Designing a nanobody against a GYF domain-containing protein

The site on this GYF domain-containing protein, from an unclassified Caudoviricetes virus, poses a mixed chemical problem. Acidic side chains, which are costly to strip of water, lie beside aromatic and aliphatic ones on a surface of helix and loop. A binder has to accommodate both. All structures and binding outcomes here are computed predictions, and none has been measured.

The target sequence: MKIALDYDGTYTQDPEIWDLFLYNFWQRGHDVRVVTHRHAELDKIEDLPLGTQIIYTDGVAKKWYCEHREPFWVPDIWIDDKPKGILENGPLDMETIQKWRDNGYK

The starting nanobody: QVQLVESGGGLVQAGASLRLSCAASGSLVNDRSSIFGWYRQAPGKQRELVAAIFIRSGSTNYADSVKGRFTISRDRAKNMVYLQMNSLKPEDTAVYYCNFLLPMPGNPLDSWGQGTQVTVSS

Backbone model:
Amino acid sequence: MKIALDYDGTYTQDPEIWDLFLYNFWQRGHDVRVVTHRHAELDKIEDLPLGTQIIYTDGVAKKWYCEHREPFWVPDIWIDDKPKGILENGPLDMETIQKWRDNGYK
Amino acid sequence: QVQLVESGGGLVQAGASLRLSCAASGSLVNDRSSIFGWYRQAPGKQRELVAAIFIRSGSTNYADSVKGRFTISRDRAKNMVYLQMNSLKPEDTAVYYCNFLLPMPGNPLDSWGQGTQVTVSS
């Protein structure tokens, strides 16, 4: 199976249980990747198991991004605490905007 | 490429204490997603989890049968994992195994030591 795991509000709620989830699914040959609305250069994920593949959509709806952008990896299953972000662009909040401004996002 | 060597087993009387040690070696033993465990297997029984420690937070989990008597701990500087076993009972008699788990895409690690015998006489 190809499984898209959300990071913020999903993995971050209990990294230890998700690490066990990742172990078991990878042990059985499933392709589990993190798919996030974060920006790769301004809001990099630092806290995941070694070698975890991450798809950064930069606030773009996750399904559309996965279908139309490299690596064109389309999951069978979505695990996400805010499932609207799969079909809709993610919200921009002032903390995220300030982080991008502080890091020179253009 | 993770190697685990257990020590500290032996024959003791009920009510005694033992401390098991697990020496871990390899380049990945300090990865934050690493999980160390102690398992035990009595004759004719399936191997069961006794205690686990998550490297990420240092949080620990215990089997109900050992809670309050056993303590798992880690010395990061020495790459050692310990199981302090207090108030030992005859039903704690088993071979004790150190285990290492690392989630990685395509090649997750699940490494075991050779085990150390613990025998508790009444």

Residues are numbered sequentially along each chain, without an antibody numbering scheme. Mutations are always in the binder, and each candidate is built on and compared with the reference, the best design so far.

Candidate 1. Could R56->S + S57->N + S59->T boost binding to the target? Result: No, predicted binding falls sharply. In the binder's CDR2 loop, R56 forms salt bridges with target D19 and D47, hydrogen-bonds to Y11 and rests against P15 and E16. Binder S57 and S59 hydrogen-bond to target E16. The variant cannot be placed reliably. Losing arginine's charge and reach is a plausible cause, but the mutations are not separated.

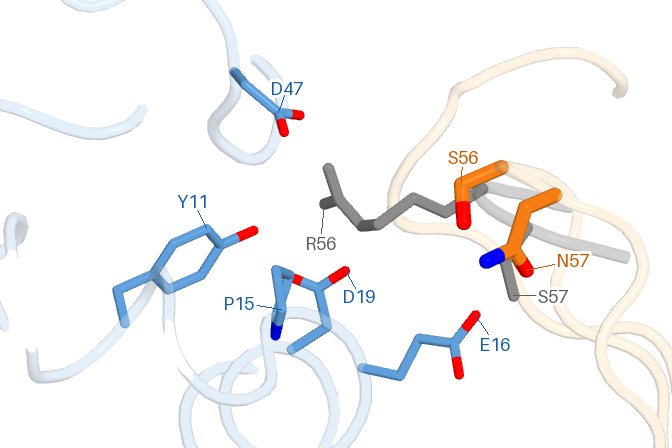
R56->S and S57->N laid onto the earlier pose near target Y11, E16, D19 and D47, with old side chains gray, new ones orange and target residues blue. Throughout, dashed lines are the polar contacts of just the one model drawn; only those that persist from model to model count as bonds in the text.

Candidate 2. Does S33->K + R56->V + P103->F cost us anything in binding? Result: Yes, a large loss is predicted. Binder S33, in CDR1, hydrogen-bonds to target D19, while P103, in CDR3, nestles among target D19, L22, Y23, W26 and P49. Larger replacements may crowd both spots, and valine cannot make the salt bridges of R56. No dependable pose emerges to distinguish these explanations.

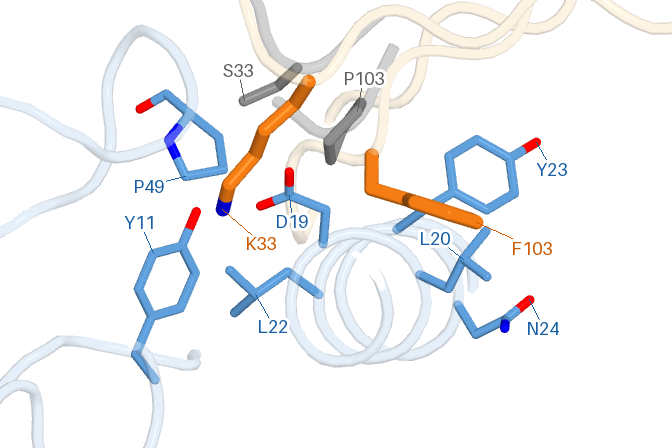
P103->F and S33->K laid onto the earlier pose near target D19, Y23 and P49.

Candidate 3. What does L101->I + M104->W + L109->I do to affinity? Result: It lowers predicted affinity greatly. In CDR3, L101 lies against target Y23, L109 grazes it, and M104 brushes target W26 and L50. The variant's placement is uncertain, which such modest contacts do not readily explain.

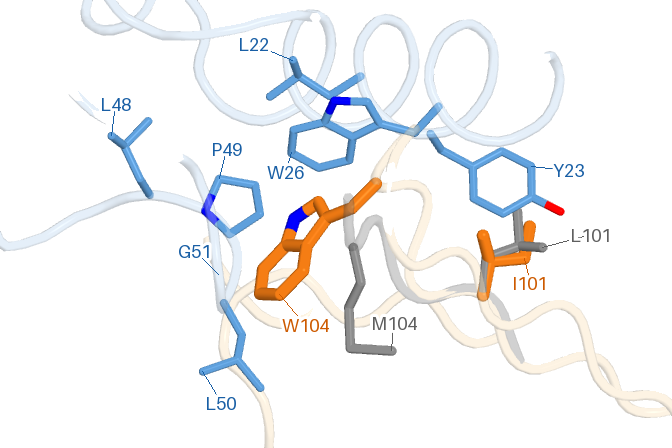
M104->W and L101->I laid onto the earlier pose near target Y23, W26 and L50.

Candidate 4. Does the P103->Y variant still hold onto the target as well as before? Result: No, it is predicted to hold far less well. This mutation isolates the proline, and no convincing complex forms. A large aromatic ring probably does not fit the hollow beside target Y23 and W26.

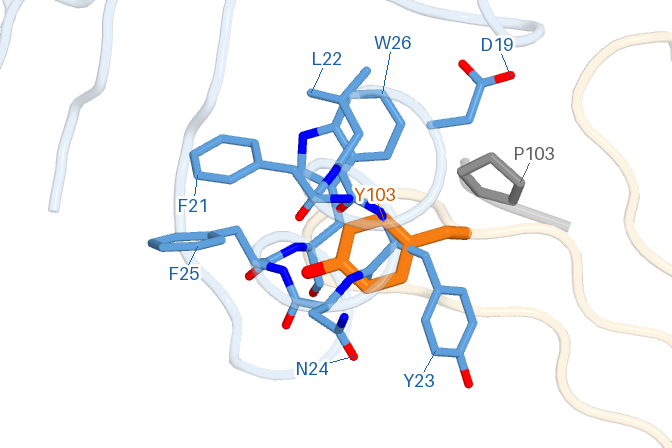
P103->Y laid onto the earlier pose near target D19, L22, Y23 and W26.

Candidate 5. Can S59->W be regarded as beneficial for engaging the target? Result: No, it is predicted to be highly detrimental. The binder's small hydroxyl, hydrogen-bonded to target E16, gives way to a bulky indole, and the binding mode becomes unclear. Either the lost bond or the added bulk could be responsible.

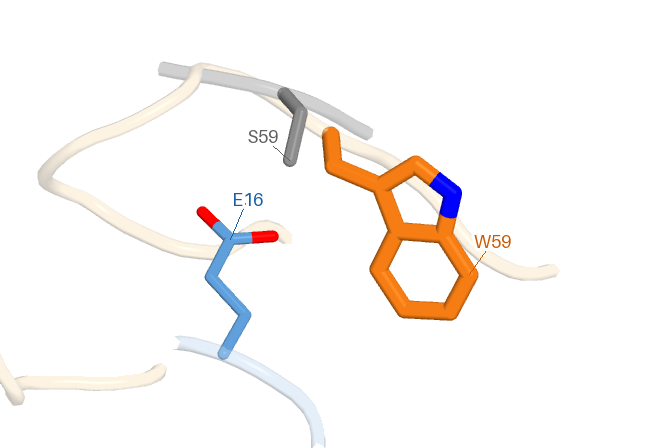
S59->W beside target E16.

Candidate 6. Could P103->R weaken the interaction? Result: Yes, it is expected to weaken it severely. Arginine might seem a natural partner for target D19, yet no trustworthy pose results. The proline's other neighbours are largely nonpolar and probably suit a long, charged side chain poorly.

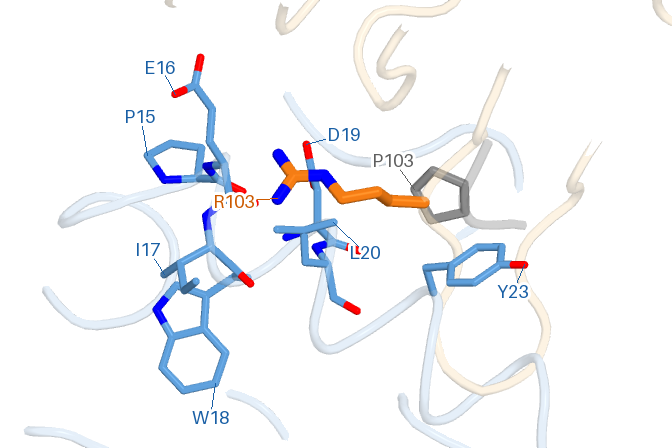
P103->R laid onto the earlier pose near target E16, D19, L20 and Y23.

Candidate 7. Could S57->R boost binding? Result: Yes, predicted binding improves, and this candidate becomes the reference. The backbone hydrogen bond to target E16 survives, while packing against E16 replaces the serine's side-chain bond. Binder S33 loses its hydrogen bond to target D19. Added contact and positive charge near an acidic patch may explain the gain, although no new salt bridge appears.

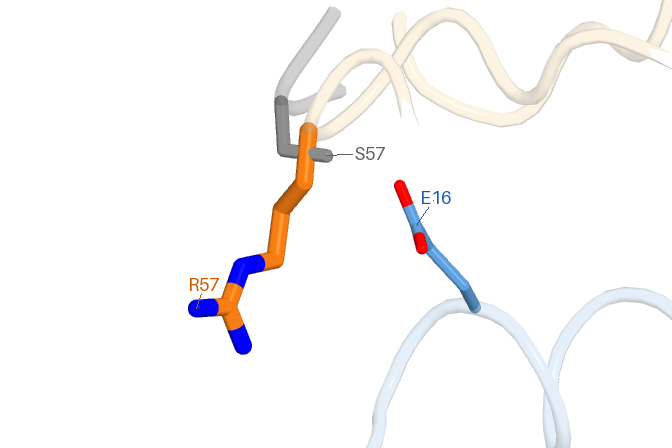
S57->R beside target E16.

Candidate 8. Does P103->L cost us anything in binding? Result: Yes, some predicted binding is lost, so proline stays. Leucine keeps contact with target D19 and Y23 but not L22, W26 or P49. The S33 bond to target D19 returns, but binder I35, P108 and D110 lose contacts with target L20, W26 and Y23, respectively. Leucine appears to be accommodated here at the price of looser packing.

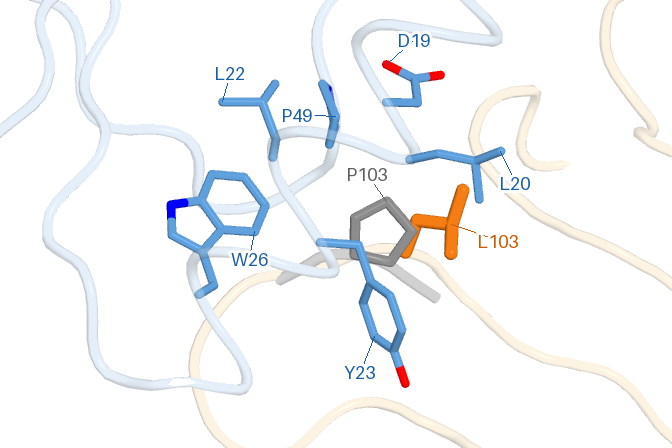
P103->L among target D19, L20, L22, Y23, W26 and P49.

Candidate 9. What does P103->G do to affinity? Result: It lowers predicted affinity steeply, leaving no well-defined complex. Glycine removes the ring that sits against target Y23 and W26 and frees the backbone. Avoiding bulk therefore seems insufficient, and the position probably needs some nonpolar filling.

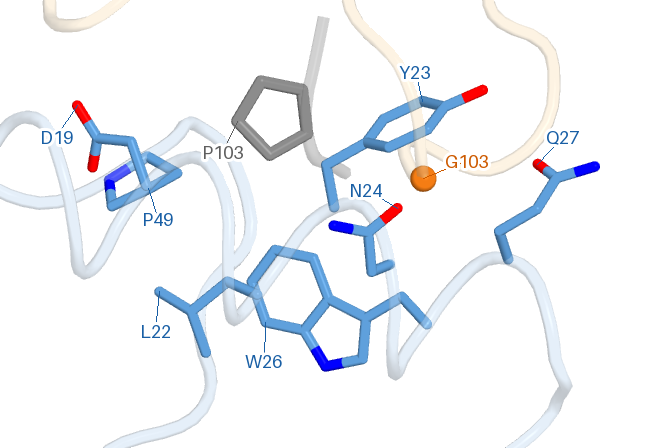
P103->G laid onto the earlier pose near target L22, Y23, W26 and P49.

Candidate 10. Does the S33->Y + P103->I + M104->Q variant hold on as well as before? Result: No, its predicted hold is much weaker. In the reference, binder S33 and P103 both touch target P49, and M104 lies against target L50. The variant has no reliable placement. Bulk at 33, branching near the backbone at 103 or polarity at 104 could each contribute.

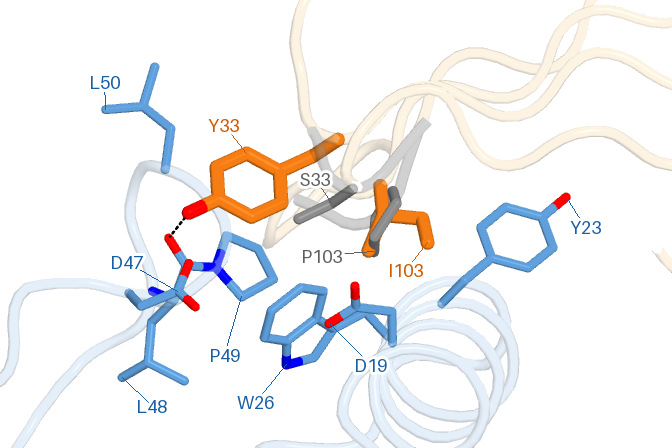
P103->I and S33->Y near target D19, Y23, W26 and P49.

Candidate 11. Can L102->N be regarded as beneficial? Result: No, it is strongly detrimental in the prediction, and the pose becomes uncertain. Binder L102 only skims target Y23, so direct contacts do not explain the loss. The leucine may instead support the shape of CDR3.

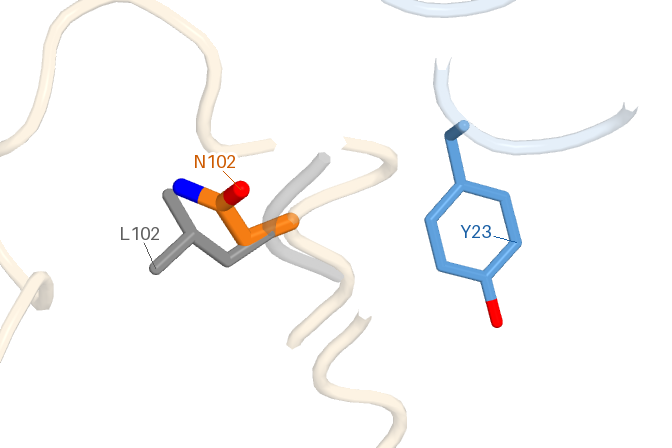
L102->N laid onto the earlier pose near target Y23.

Candidate 12. Could P103->V + M104->V + P108->L weaken the interaction? Result: Yes, it is expected to weaken it greatly. Binder P108 sits against target Y23, W26 and Q27, adjoining the surface P103 covers, and M104 meets target L50. All the replacements are nonpolar, yet no credible pose remains. Removing both prolines may unsettle the loop, though no single mutation can be blamed.

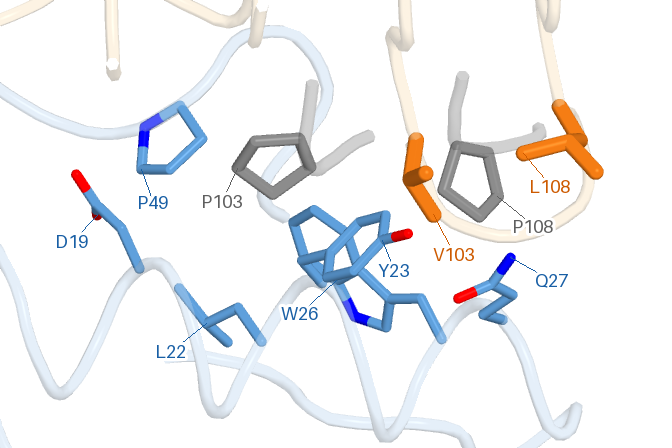
P103->V and P108->L near target L22, Y23, W26 and Q27.

Candidate 13. Could L101->K boost binding? Result: Yes, predicted binding rises, and this is the new reference, carrying R57 and K101. Lysine lies against target Y23 as leucine did. Binder S33 regains its hydrogen bond to target D19, while binder D110 loses its bond to Y23. These exchanges do not clearly explain the gain, though extra positive charge may suit the acidic site.

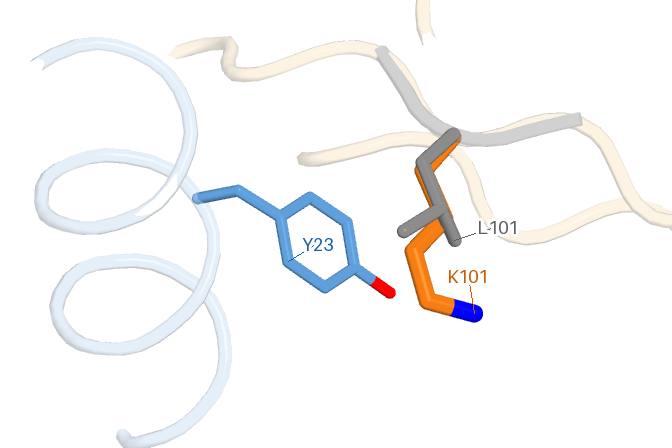
L101->K beside target Y23.

Candidate 14. Does I35->L + R56->Y + G106->Y cost us anything in binding? Result: Yes, the predicted cost is heavy. Binder Y56 makes no lasting contact, giving up arginine's whole network, and L35 only grazes target L20, which isoleucine packed against. Binder R57 trades its backbone bond to target E16 for a salt bridge with D47, and P103 leaves target D19. Position 106 goes from brushing target W26 to hydrogen-bonding with Q53, apparently too little compensation. Losing R56 is the likeliest cause, but it is not isolated.

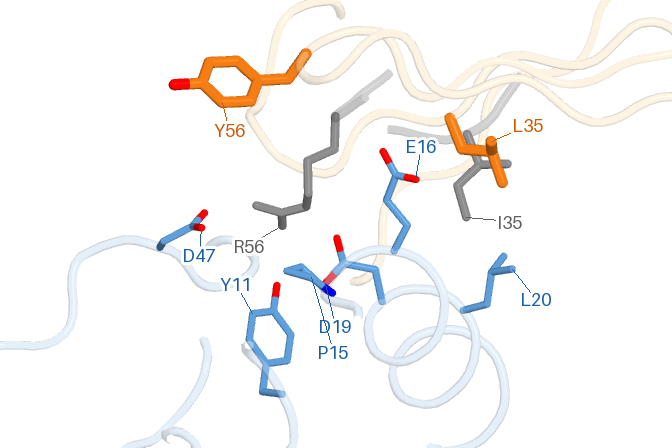
R56->Y and I35->L near target Y11, E16, D19, L20 and D47.

Candidate 15. What does F54->Q do to affinity? Result: Nothing meaningful; predicted affinity holds steady, and the reference keeps F54. Glutamine preserves this CDR2 position's packing against target E16 and L20 and adds a hydrogen bond to the E16 backbone. That bond may offset the smaller nonpolar surface.

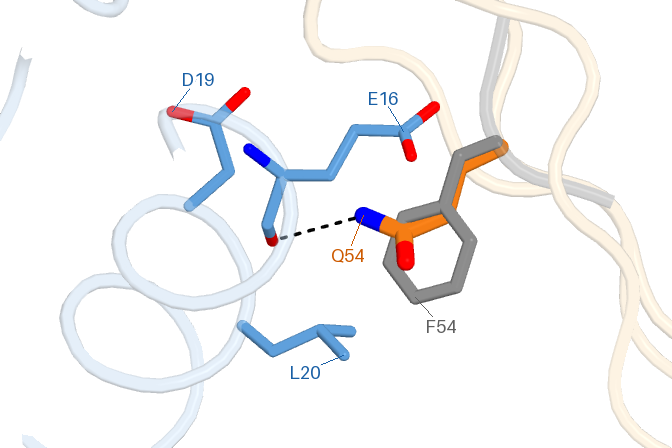
F54->Q near target E16, D19 and L20.

Candidate 16. Does the I55->V + P103->L + P105->R variant hold on as well as before? Result: Yes, and it is predicted to hold better, so all three mutations are kept. Binder R105 retains proline's packing against target W26 and G51, adds packing and a hydrogen bond with Q53, and forms a backbone-to-backbone hydrogen bond with L50. Binder M104 also settles against L50. L103 contacts target D19, L20 and Y23, while position 55 has no lasting contact before or after. Binder K101 leaves target Y23, and P108 leaves W26 and Q27. Since P103->L alone hurt an earlier reference, R105 plausibly drives the gain, but it is never tested alone.

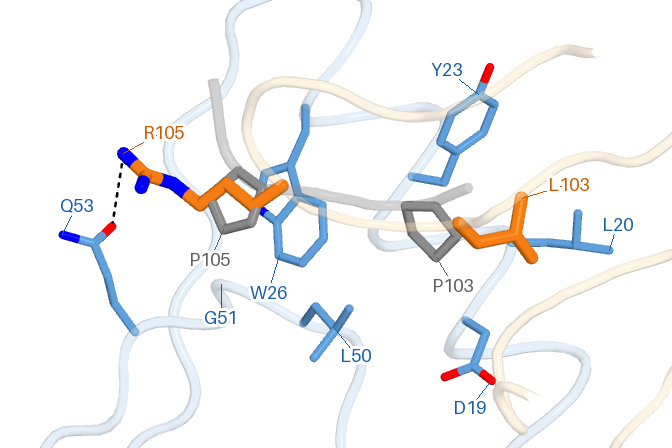
P103->L and P105->R near target L20, Y23, W26, L50, G51 and Q53.

Candidate 16 is the best design overall, carrying I55->V + S57->R + L101->K + P103->L + P105->R. Its interface is modelled with confidence, and its predicted binding is far better than that of the starting nanobody.

The final sequence: QVQLVESGGGLVQAGASLRLSCAASGSLVNDRSSIFGWYRQAPGKQRELVAAIFVRRGSTNYADSVKGRFTISRDRAKNMVYLQMNSLKPEDTAVYYCNFKLLMRGNPLDSWGQGTQVTVSS

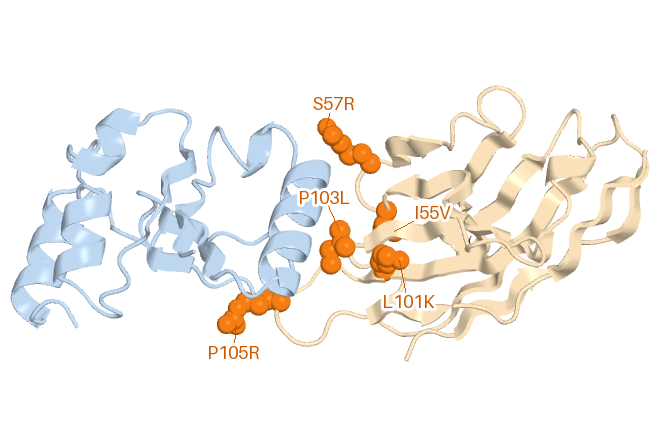
The final complex, with the target pale blue, the binder pale orange and side chains that differ from the start as orange spheres.

What does this target want from a binder? The predictions favor positive charge and hydrogen-bond donors facing its acidic residues: R56 against target D19 and D47, R32 against D47, R57 and a small S59 against E16, and S33 against D19. Every candidate replacing R56 fares far worse, though always with other mutations present. Target L20 is covered by binder I35 and by position 54, where phenylalanine and glutamine serve about equally.

Around target Y23, the predictions favor nonpolar side chains of moderate size: P108, and proline at 103, or leucine in the final combination. Lysine is preferred to leucine at 101, although it makes no steady contact in the final design. Binder M104 and R105 extend the interface to the target loop around L50 and Q53. The changes to avoid are tyrosine, arginine or glycine at 103, tryptophan at 59, and asparagine at 102, where leucine seems to matter despite its faint contact.